The starting design was a 118-residue nanobody directed at a RelE/ParE family toxin from Flexithrix dorotheae, part of a type II toxin-antitoxin system.

Target: MELYQVIFSHKAFEDVQEAVEWYEEQKQGLGIEFTLKLEEAKVLLESNPELYRKVEAEIRKMSLKKFPYALFYEIDEPAREVGIIAVLHHKRGPEVFKKRLKLE

Starting nanobody: EVQLVESGGGLVQAGGSLRLSCAASGSFDGVLLMRWYRQAPGKQRELVASITGGGRTRYVDSVKGRFTISRDNAENTLYLQMNSLKPEDTAVYYCWDLRLDNDIYEYWGQGTQVTVSS

Computed backbone of the complex, before any changes:
């Protein structure tokens, strides 16, 4: 069984930094808990990225456990890669990741 | 792989100051959170101070006003300035780094001894 390589875009990485900073401001250690849930999600995407439904064109959405955030990603089957394009609080509208797609 | 190396520990009299350094073998661009921990003989390792990727700092109550965590992204070095040292600050101090580089990685330094004599 060959795993997919999960890759965070620069903007998705910035999303993670912002989330960790915000949760650490709320309570020491919450940012670390966020990264643990993010890692759990990443592991699932490495093996079964097709499990989650498309929400816009080829973009799929996976909600994190415990935190009101979701990973938005696309699959590159020829490359066996999963590109994380955004990691957003569920109250952020889909317009954020749509702008990222159009600019790319 | 990132390596963290602490330095600046030593023996100091109560009321004195020390500055600990933690040199990283890699850039801080991927850093999510950095911390200093310490472990006194016979005790559990405890948090001392934290700094986020955005530069926000937090301290445990026992060191507030005496210790300052900072970092220099150009030199890939984390610092802990320790002033007004007390014998209770005697411990091995550890640097810790949490970062995202395709995976979430946690790195520890090997520690530097701080001994505060009365």

All structures and binding outcomes here were computed, not measured. Numbering runs sequentially along each chain.

The nanobody lay across the target's helices. In CDR1, Leu32 rested on target Val16, Gln17 and Val20, and Leu33 on target Glu24 and Ile32. CDR2 faced the target's Glu21, Glu24, Glu25 and Gln28, while CDR3 reached from target Phe8 to Lys42. Each trial altered the nanobody and was compared with the baseline, the best design up to that point.

## Trial 1: positions 29 and 32

With Asp29 to Ile and Leu32 to Gly, predicted binding got far worse. Asp29 had only grazed the target, whereas Leu32 had covered target Val16, Gln17 and Val20. No reliable pose emerged, but stripping away that hydrophobic side chain seemed the likelier cause.

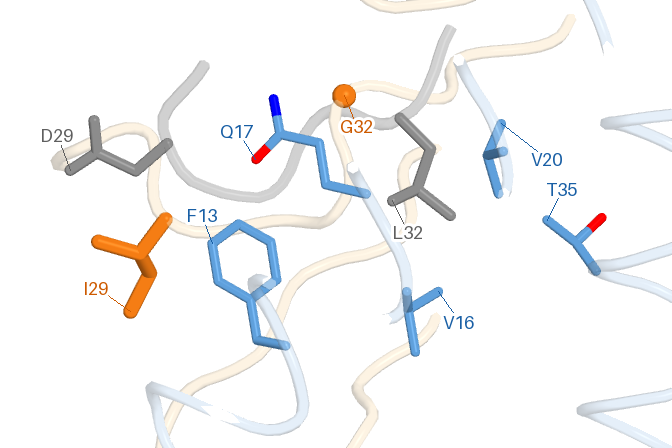
Asp29 to Ile and Leu32 to Gly near target Phe13, Val16, Gln17 and Val20, with old side chains gray, new ones orange and target residues blue. Here and below, any dashes link polar atoms that lie close in one sampled model; the description keeps to bonds found in a majority of the models.

## Trial 2: position 102

The binder bearing Asn102 to Tyr was predicted to engage the target far less tightly. This CDR3 asparagine had skirted the target strand at Val6, Ile7 and Phe8. A bulky ring may not have fitted there, though the variant gave no dependable pose to check.

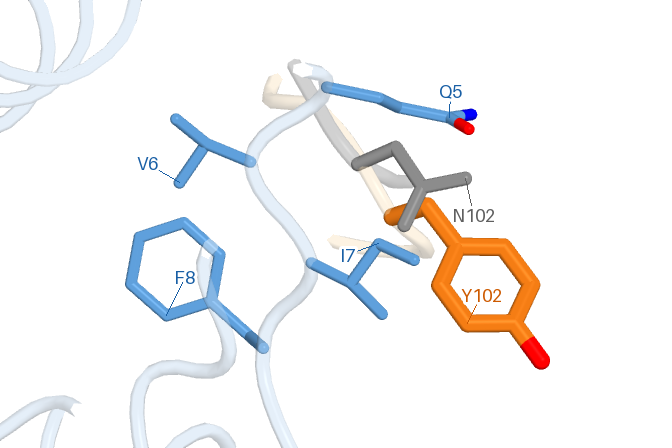
Asn102 to Tyr beside target Val6, Ile7 and Phe8.

## Trial 3: positions 53 and 58

The substitutions were Gly53 to Asp and Arg58 to Lys, and the modelled hold was looser. In CDR2, Asp53 gained a hydrogen bond to target Gln17. Arg58 had bonded to the backbone of target Glu24 and Glu25, and lysine kept only the second bond. Either substitution could have been responsible.

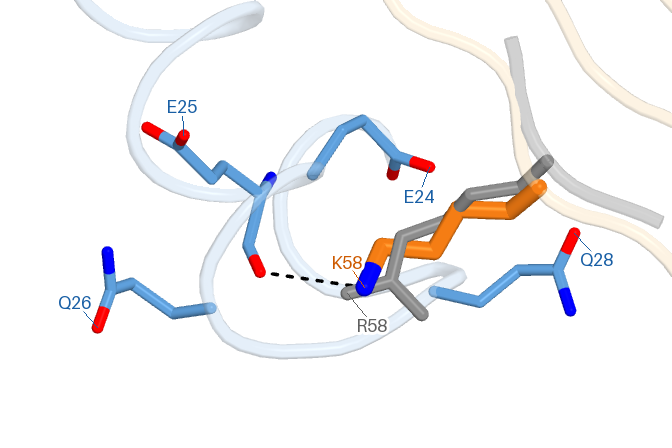
Arg58 to Lys near target Glu24, Glu25 and Gln28.

## Trial 4: positions 55 and 104

When it came to Gly55 to Asp and Ile104 to Val, predicted binding got better. Asp55, in CDR2, made no steady contact. In CDR3, Val104 kept isoleucine's contact with target Thr35 and added packing and a backbone hydrogen bond to target Glu39. Nearby, the binder's Asn102 bonded to the backbone of target Phe8, although CDR2 lost two contacts. The pair entered the baseline, with the credit unresolved.

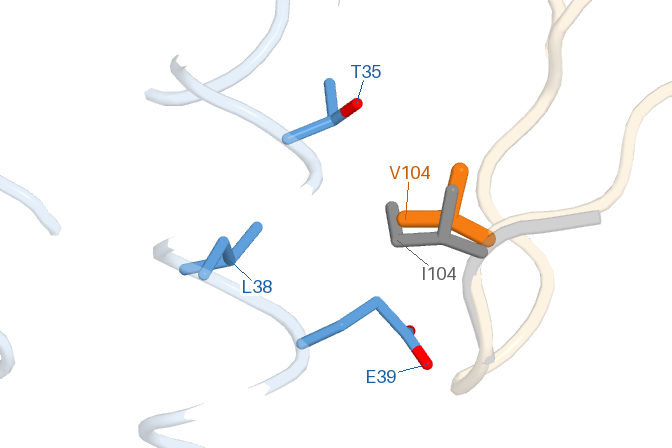
Ile104 to Val near target Thr35, Leu38 and Glu39.

## Trial 5: position 53

Carrying Gly53 to Val, the binder was expected to engage less tightly than the baseline. Valine leaned on target Gln17, which glycine had only brushed, so the contacts did not explain the decline. Perhaps a side chain branched close to the backbone strained the loop.

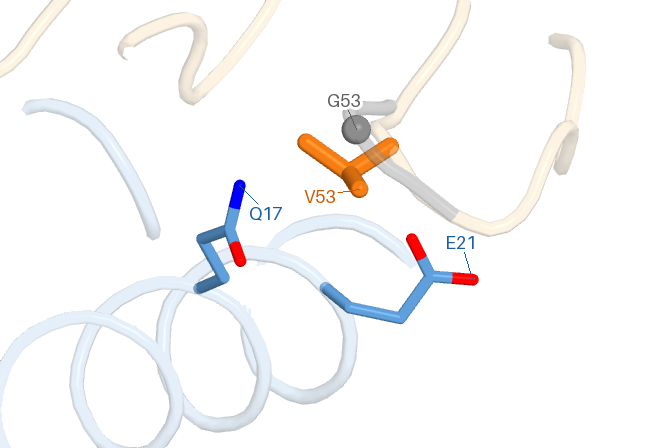
Gly53 to Val near target Gln17 and Glu21.

## Trial 6: positions 30 and 103

Next came Gly30 to Asn and Asp103 to Ser, and the computed hold was tighter. Position 30 still just brushed target Phe13. Asp103 had formed a salt bridge with target Lys42, but close to the acidic Glu39 and Glu46. Neutral serine hydrogen-bonded to the same lysine, plausibly avoiding repulsion, though it was not tested alone. Both substitutions were carried forward.

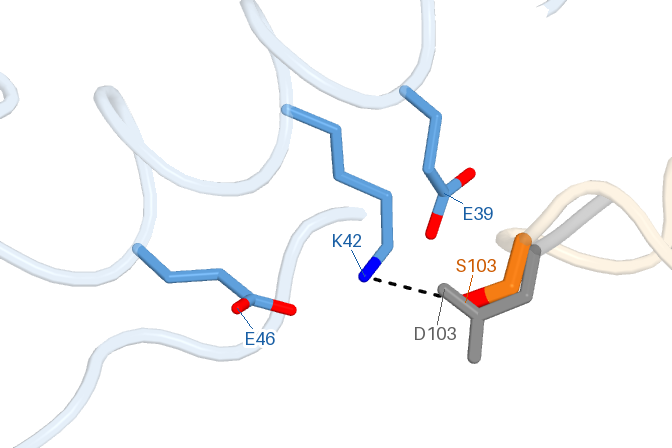
Asp103 to Ser among target Glu39, Lys42 and Glu46.

## Trial 7: position 96

For Trp96 to Ile, predicted binding got worse. The broad CDR3 ring had rested on target Ile32, and the smaller isoleucine apparently could not reach. The binder's Arg35 now met Ile32 and lost the salt bridge it had been making with target Glu24.

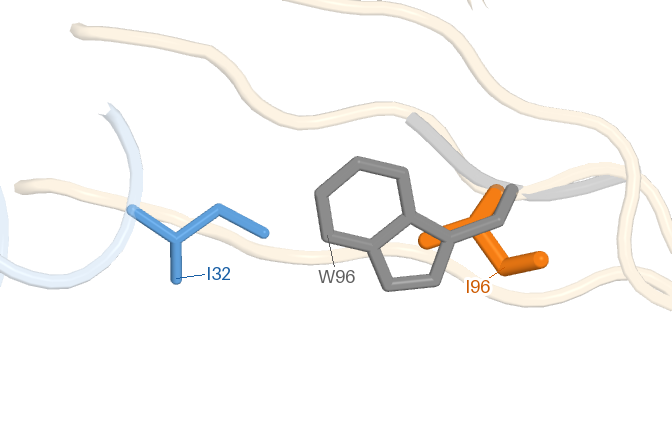
Trp96 to Ile beside target Ile32.

## Trial 8: positions 35 and 53

The binder bearing Arg35 to Lys and Gly53 to Met was predicted to engage about as tightly as the baseline. Lys35 lost the salt bridge to target Glu24, while Met53 settled against target Gln17. The effects may have cancelled, or both may have been small. Neither substitution was kept.

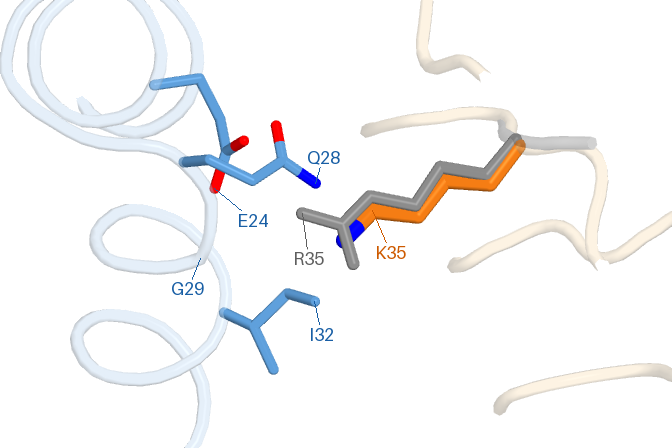
Arg35 to Lys near target Glu24, Gln28 and Ile32.

## Trial 9: position 58

The substitution was Arg58 to Met, and the modelled hold tightened. Arginine's hydrogen bonds to the backbone of target Glu24 and Glu25 disappeared, and methionine lay against target Glu24 and Gln28. Even polar side chains offer carbon surface, and covering it with an uncharged partner probably suited this spot. Met58 joined the baseline.

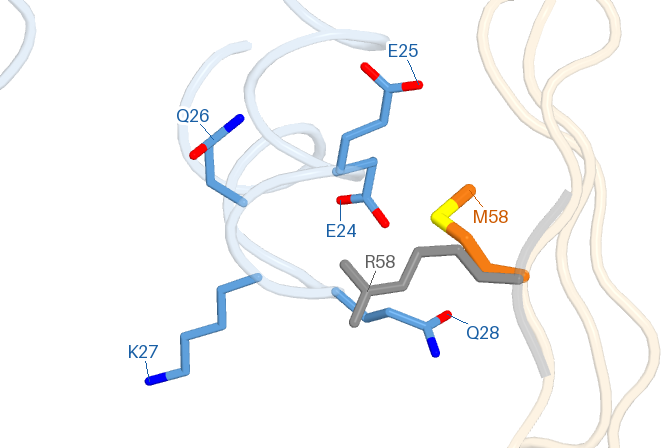
Arg58 to Met near target Glu24, Glu25 and Gln28.

## Trial 10: positions 102 and 103

With Asn102 to Leu and Ser103 to Asn, predicted binding got worse. Position 103 still bonded to target Lys42. Leu102 reached that lysine through its backbone, but gave up contact with target Ile7 and the hydrogen bond to the Phe8 backbone. Since leucine's side chain cannot hydrogen-bond, it was the likelier culprit.

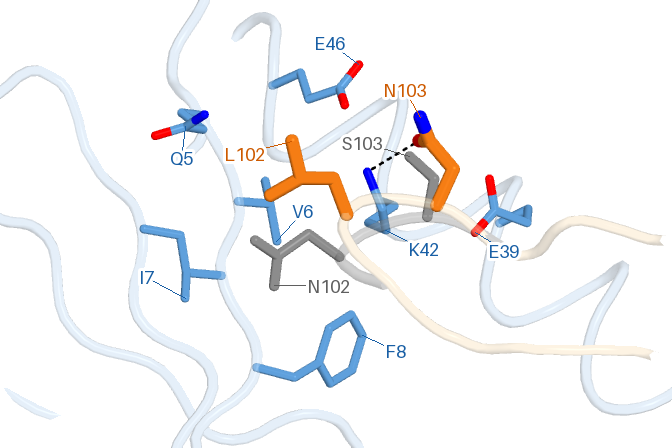
Asn102 to Leu and Ser103 to Asn near target Ile7, Phe8 and Lys42.

## Trial 11: positions 33 and 59

Carrying Leu33 to Lys and Tyr59 to Asn, the binder was expected to engage far less tightly. Leu33 had covered target Glu24 and Ile32, while Tyr59, in CDR2, hardly met the target. No trustworthy pose was found. A charge beside Ile32 may have been costly, though losing the tyrosine could also have unsettled the nanobody.

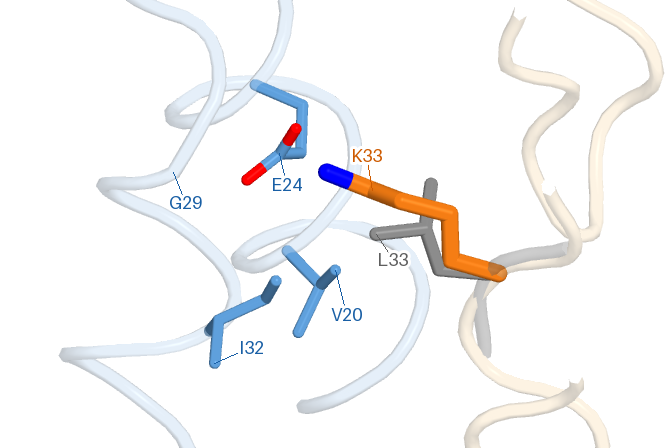
Leu33 to Lys, laid onto the baseline's pose, near target Val20, Glu24 and Ile32.

## Trial 12: positions 33 and 35

Here the substitutions were Leu33 to Lys and Arg35 to Thr, and the computed hold was far looser. Lys33 formed a salt bridge with target Glu24 but left Ile32, and Thr35 lost arginine's bridge to Glu24. The binder's Leu32 also slipped off target Val20. The new charge pair apparently could not make up for these losses.

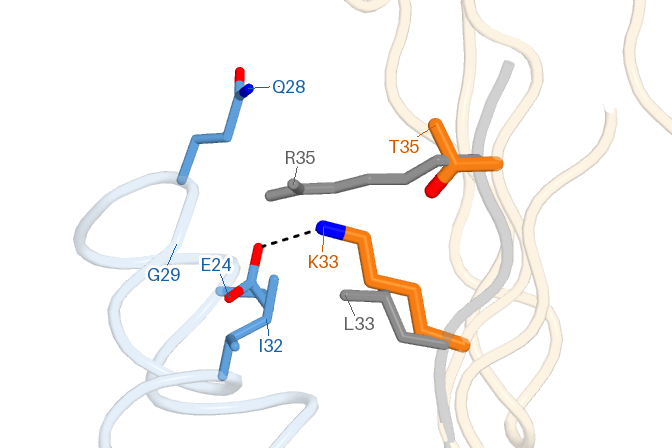
Leu33 to Lys and Arg35 to Thr near target Glu24, Gln28 and Ile32.

## Trial 13: positions 30 and 32

When it came to Asn30 to Asp and Leu32 to Lys, predicted binding got far worse. Asn30 had been peripheral, but Leu32 had nestled among target Phe13, Val16, Gln17 and Val20. A charge would be poorly accommodated on that largely oily patch, though without a credible pose this remained an inference.

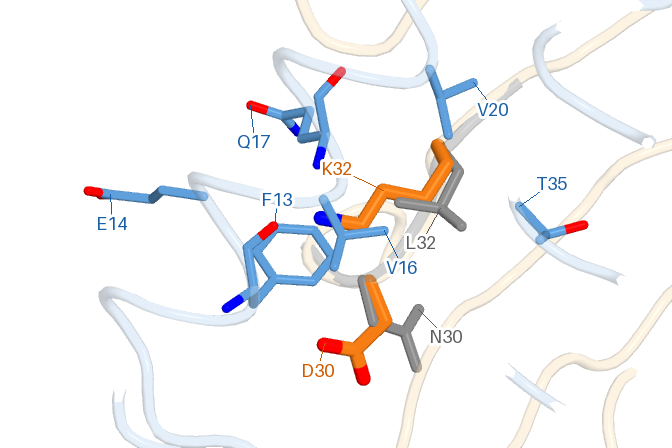
Asn30 to Asp and Leu32 to Lys, laid onto the baseline's pose, near target Phe13, Val16 and Val20.

## Trial 14: position 35

The binder bearing Arg35 to Ile was predicted to engage far less tightly. Isoleucine traded the salt bridge with target Glu24 for contact with Ile32, and CDR3 lost its links to target Ile7, Phe8 and Lys42. Lysine had been tolerated without the bridge, alongside Met53, so a short, branched side chain shifting CDR3 may have mattered more.

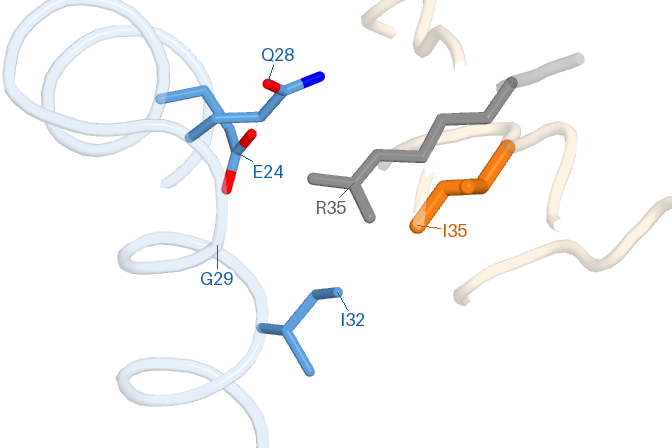
Arg35 to Ile near target Glu24, Gln28 and Ile32.

## Trial 15: positions 103 and 104

The substitutions were Ser103 to Asp and Val104 to Ile, and the modelled hold was about the same. Asp103 regained both the salt bridge to target Lys42 and the like charge near Glu46. Ile104 lay against target Thr35 and Glu39, without valine's backbone bond. These reversions were not kept, but they cautioned against crediting Ser103 or Val104 for the earlier gains.

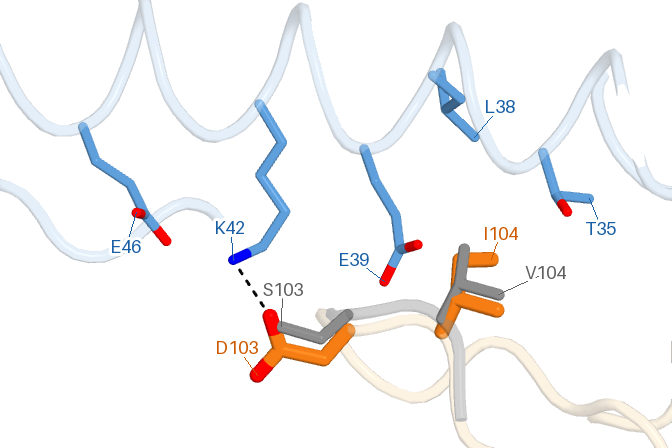
Ser103 to Asp and Val104 to Ile near target Thr35, Glu39, Lys42 and Glu46.

## Trial 16: position 98

For Leu98 to Ile, predicted binding stayed about where it was. Both isomers rested on target Thr35, so this CDR3 position seemed to accept either shape. Leucine stayed.

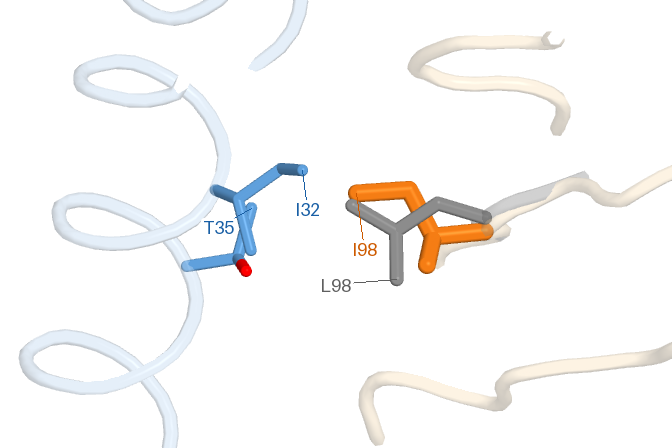
Leu98 to Ile near target Ile32 and Thr35.

## Trial 17: positions 55 and 104

Carrying Asp55 to Gly and Val104 to Ile, the binder was expected to engage about as tightly as the baseline. Position 55 hardly met target Glu21 either way, and Ile104 kept the Thr35 contact and Glu39 backbone bond on the target. The fourth trial's pair thus seemed dispensable by now, though the baseline retained it.

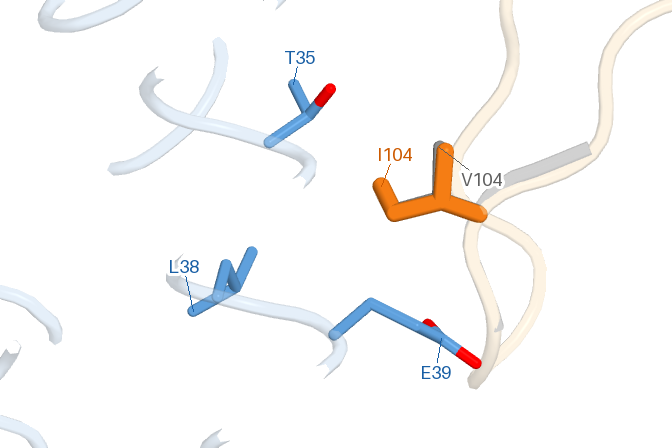
Val104 to Ile near target Thr35, Leu38 and Glu39.

## Trial 18: positions 29 and 32

The substitutions were Asp29 to Ala and Leu32 to Gly, and the computed hold was far looser, with no convincing pose. Asp29 had only grazed target Phe13, while Leu32 had covered it along with Val16, Gln17 and Val20. Every variant lacking this leucine fared similarly, which implicated it, although it was never changed alone.

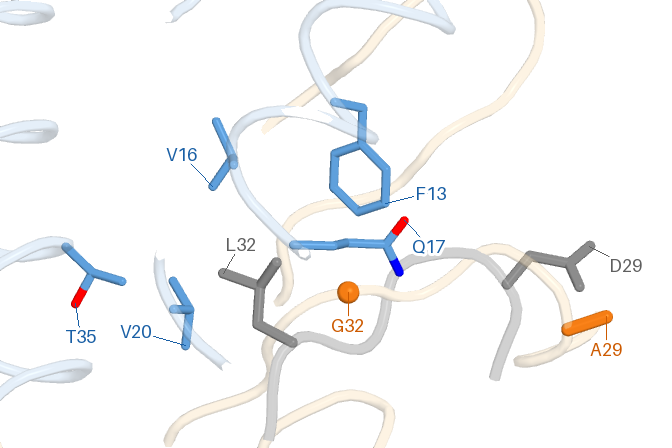
Asp29 to Ala and Leu32 to Gly near target Phe13, Val16, Gln17 and Val20.

## The resulting design

The best design came from the ninth trial and carried Gly30 to Asn, Gly55 to Asp, Arg58 to Met, Asp103 to Ser and Ile104 to Val. It was predicted to bind far better than the start, with a confidently modelled interface.

Final nanobody: EVQLVESGGGLVQAGGSLRLSCAASGSFDNVLLMRWYRQAPGKQRELVASITGGDRTMYVDSVKGRFTISRDNAENTLYLQMNSLKPEDTAVYYCWDLRLDNSVYEYWGQGTQVTVSS

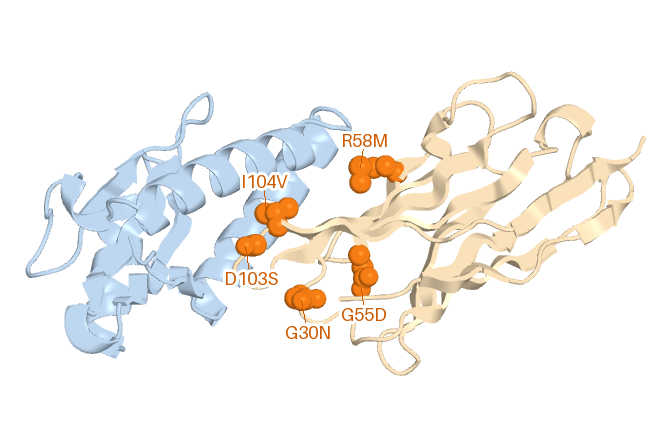
The final complex, with the target pale blue, the binder pale orange and side chains differing from the start as orange spheres.

So what did this target want? The predictions favored hydrophobic cover: the binder's Leu32 over target Phe13, Val16 and Val20, and Leu33 and the large Trp96 over target Ile32. The binder's Leu100 also lay on target Phe8, Phe13 and Val16, but went untested.

Around that core, they favored methionine at binder position 58 against target Glu24 and Gln28, a long basic side chain at 35, and a small polar asparagine at 102 beside the target strand. They allowed more latitude at 55, 98, 103 and 104.

They argued against glycine or lysine at 32, lysine at 33, bulky or oily replacements at 102, and short, branched side chains at 35, 53 and 96. In these models, a new salt bridge or an extra contact was no assurance of tighter binding.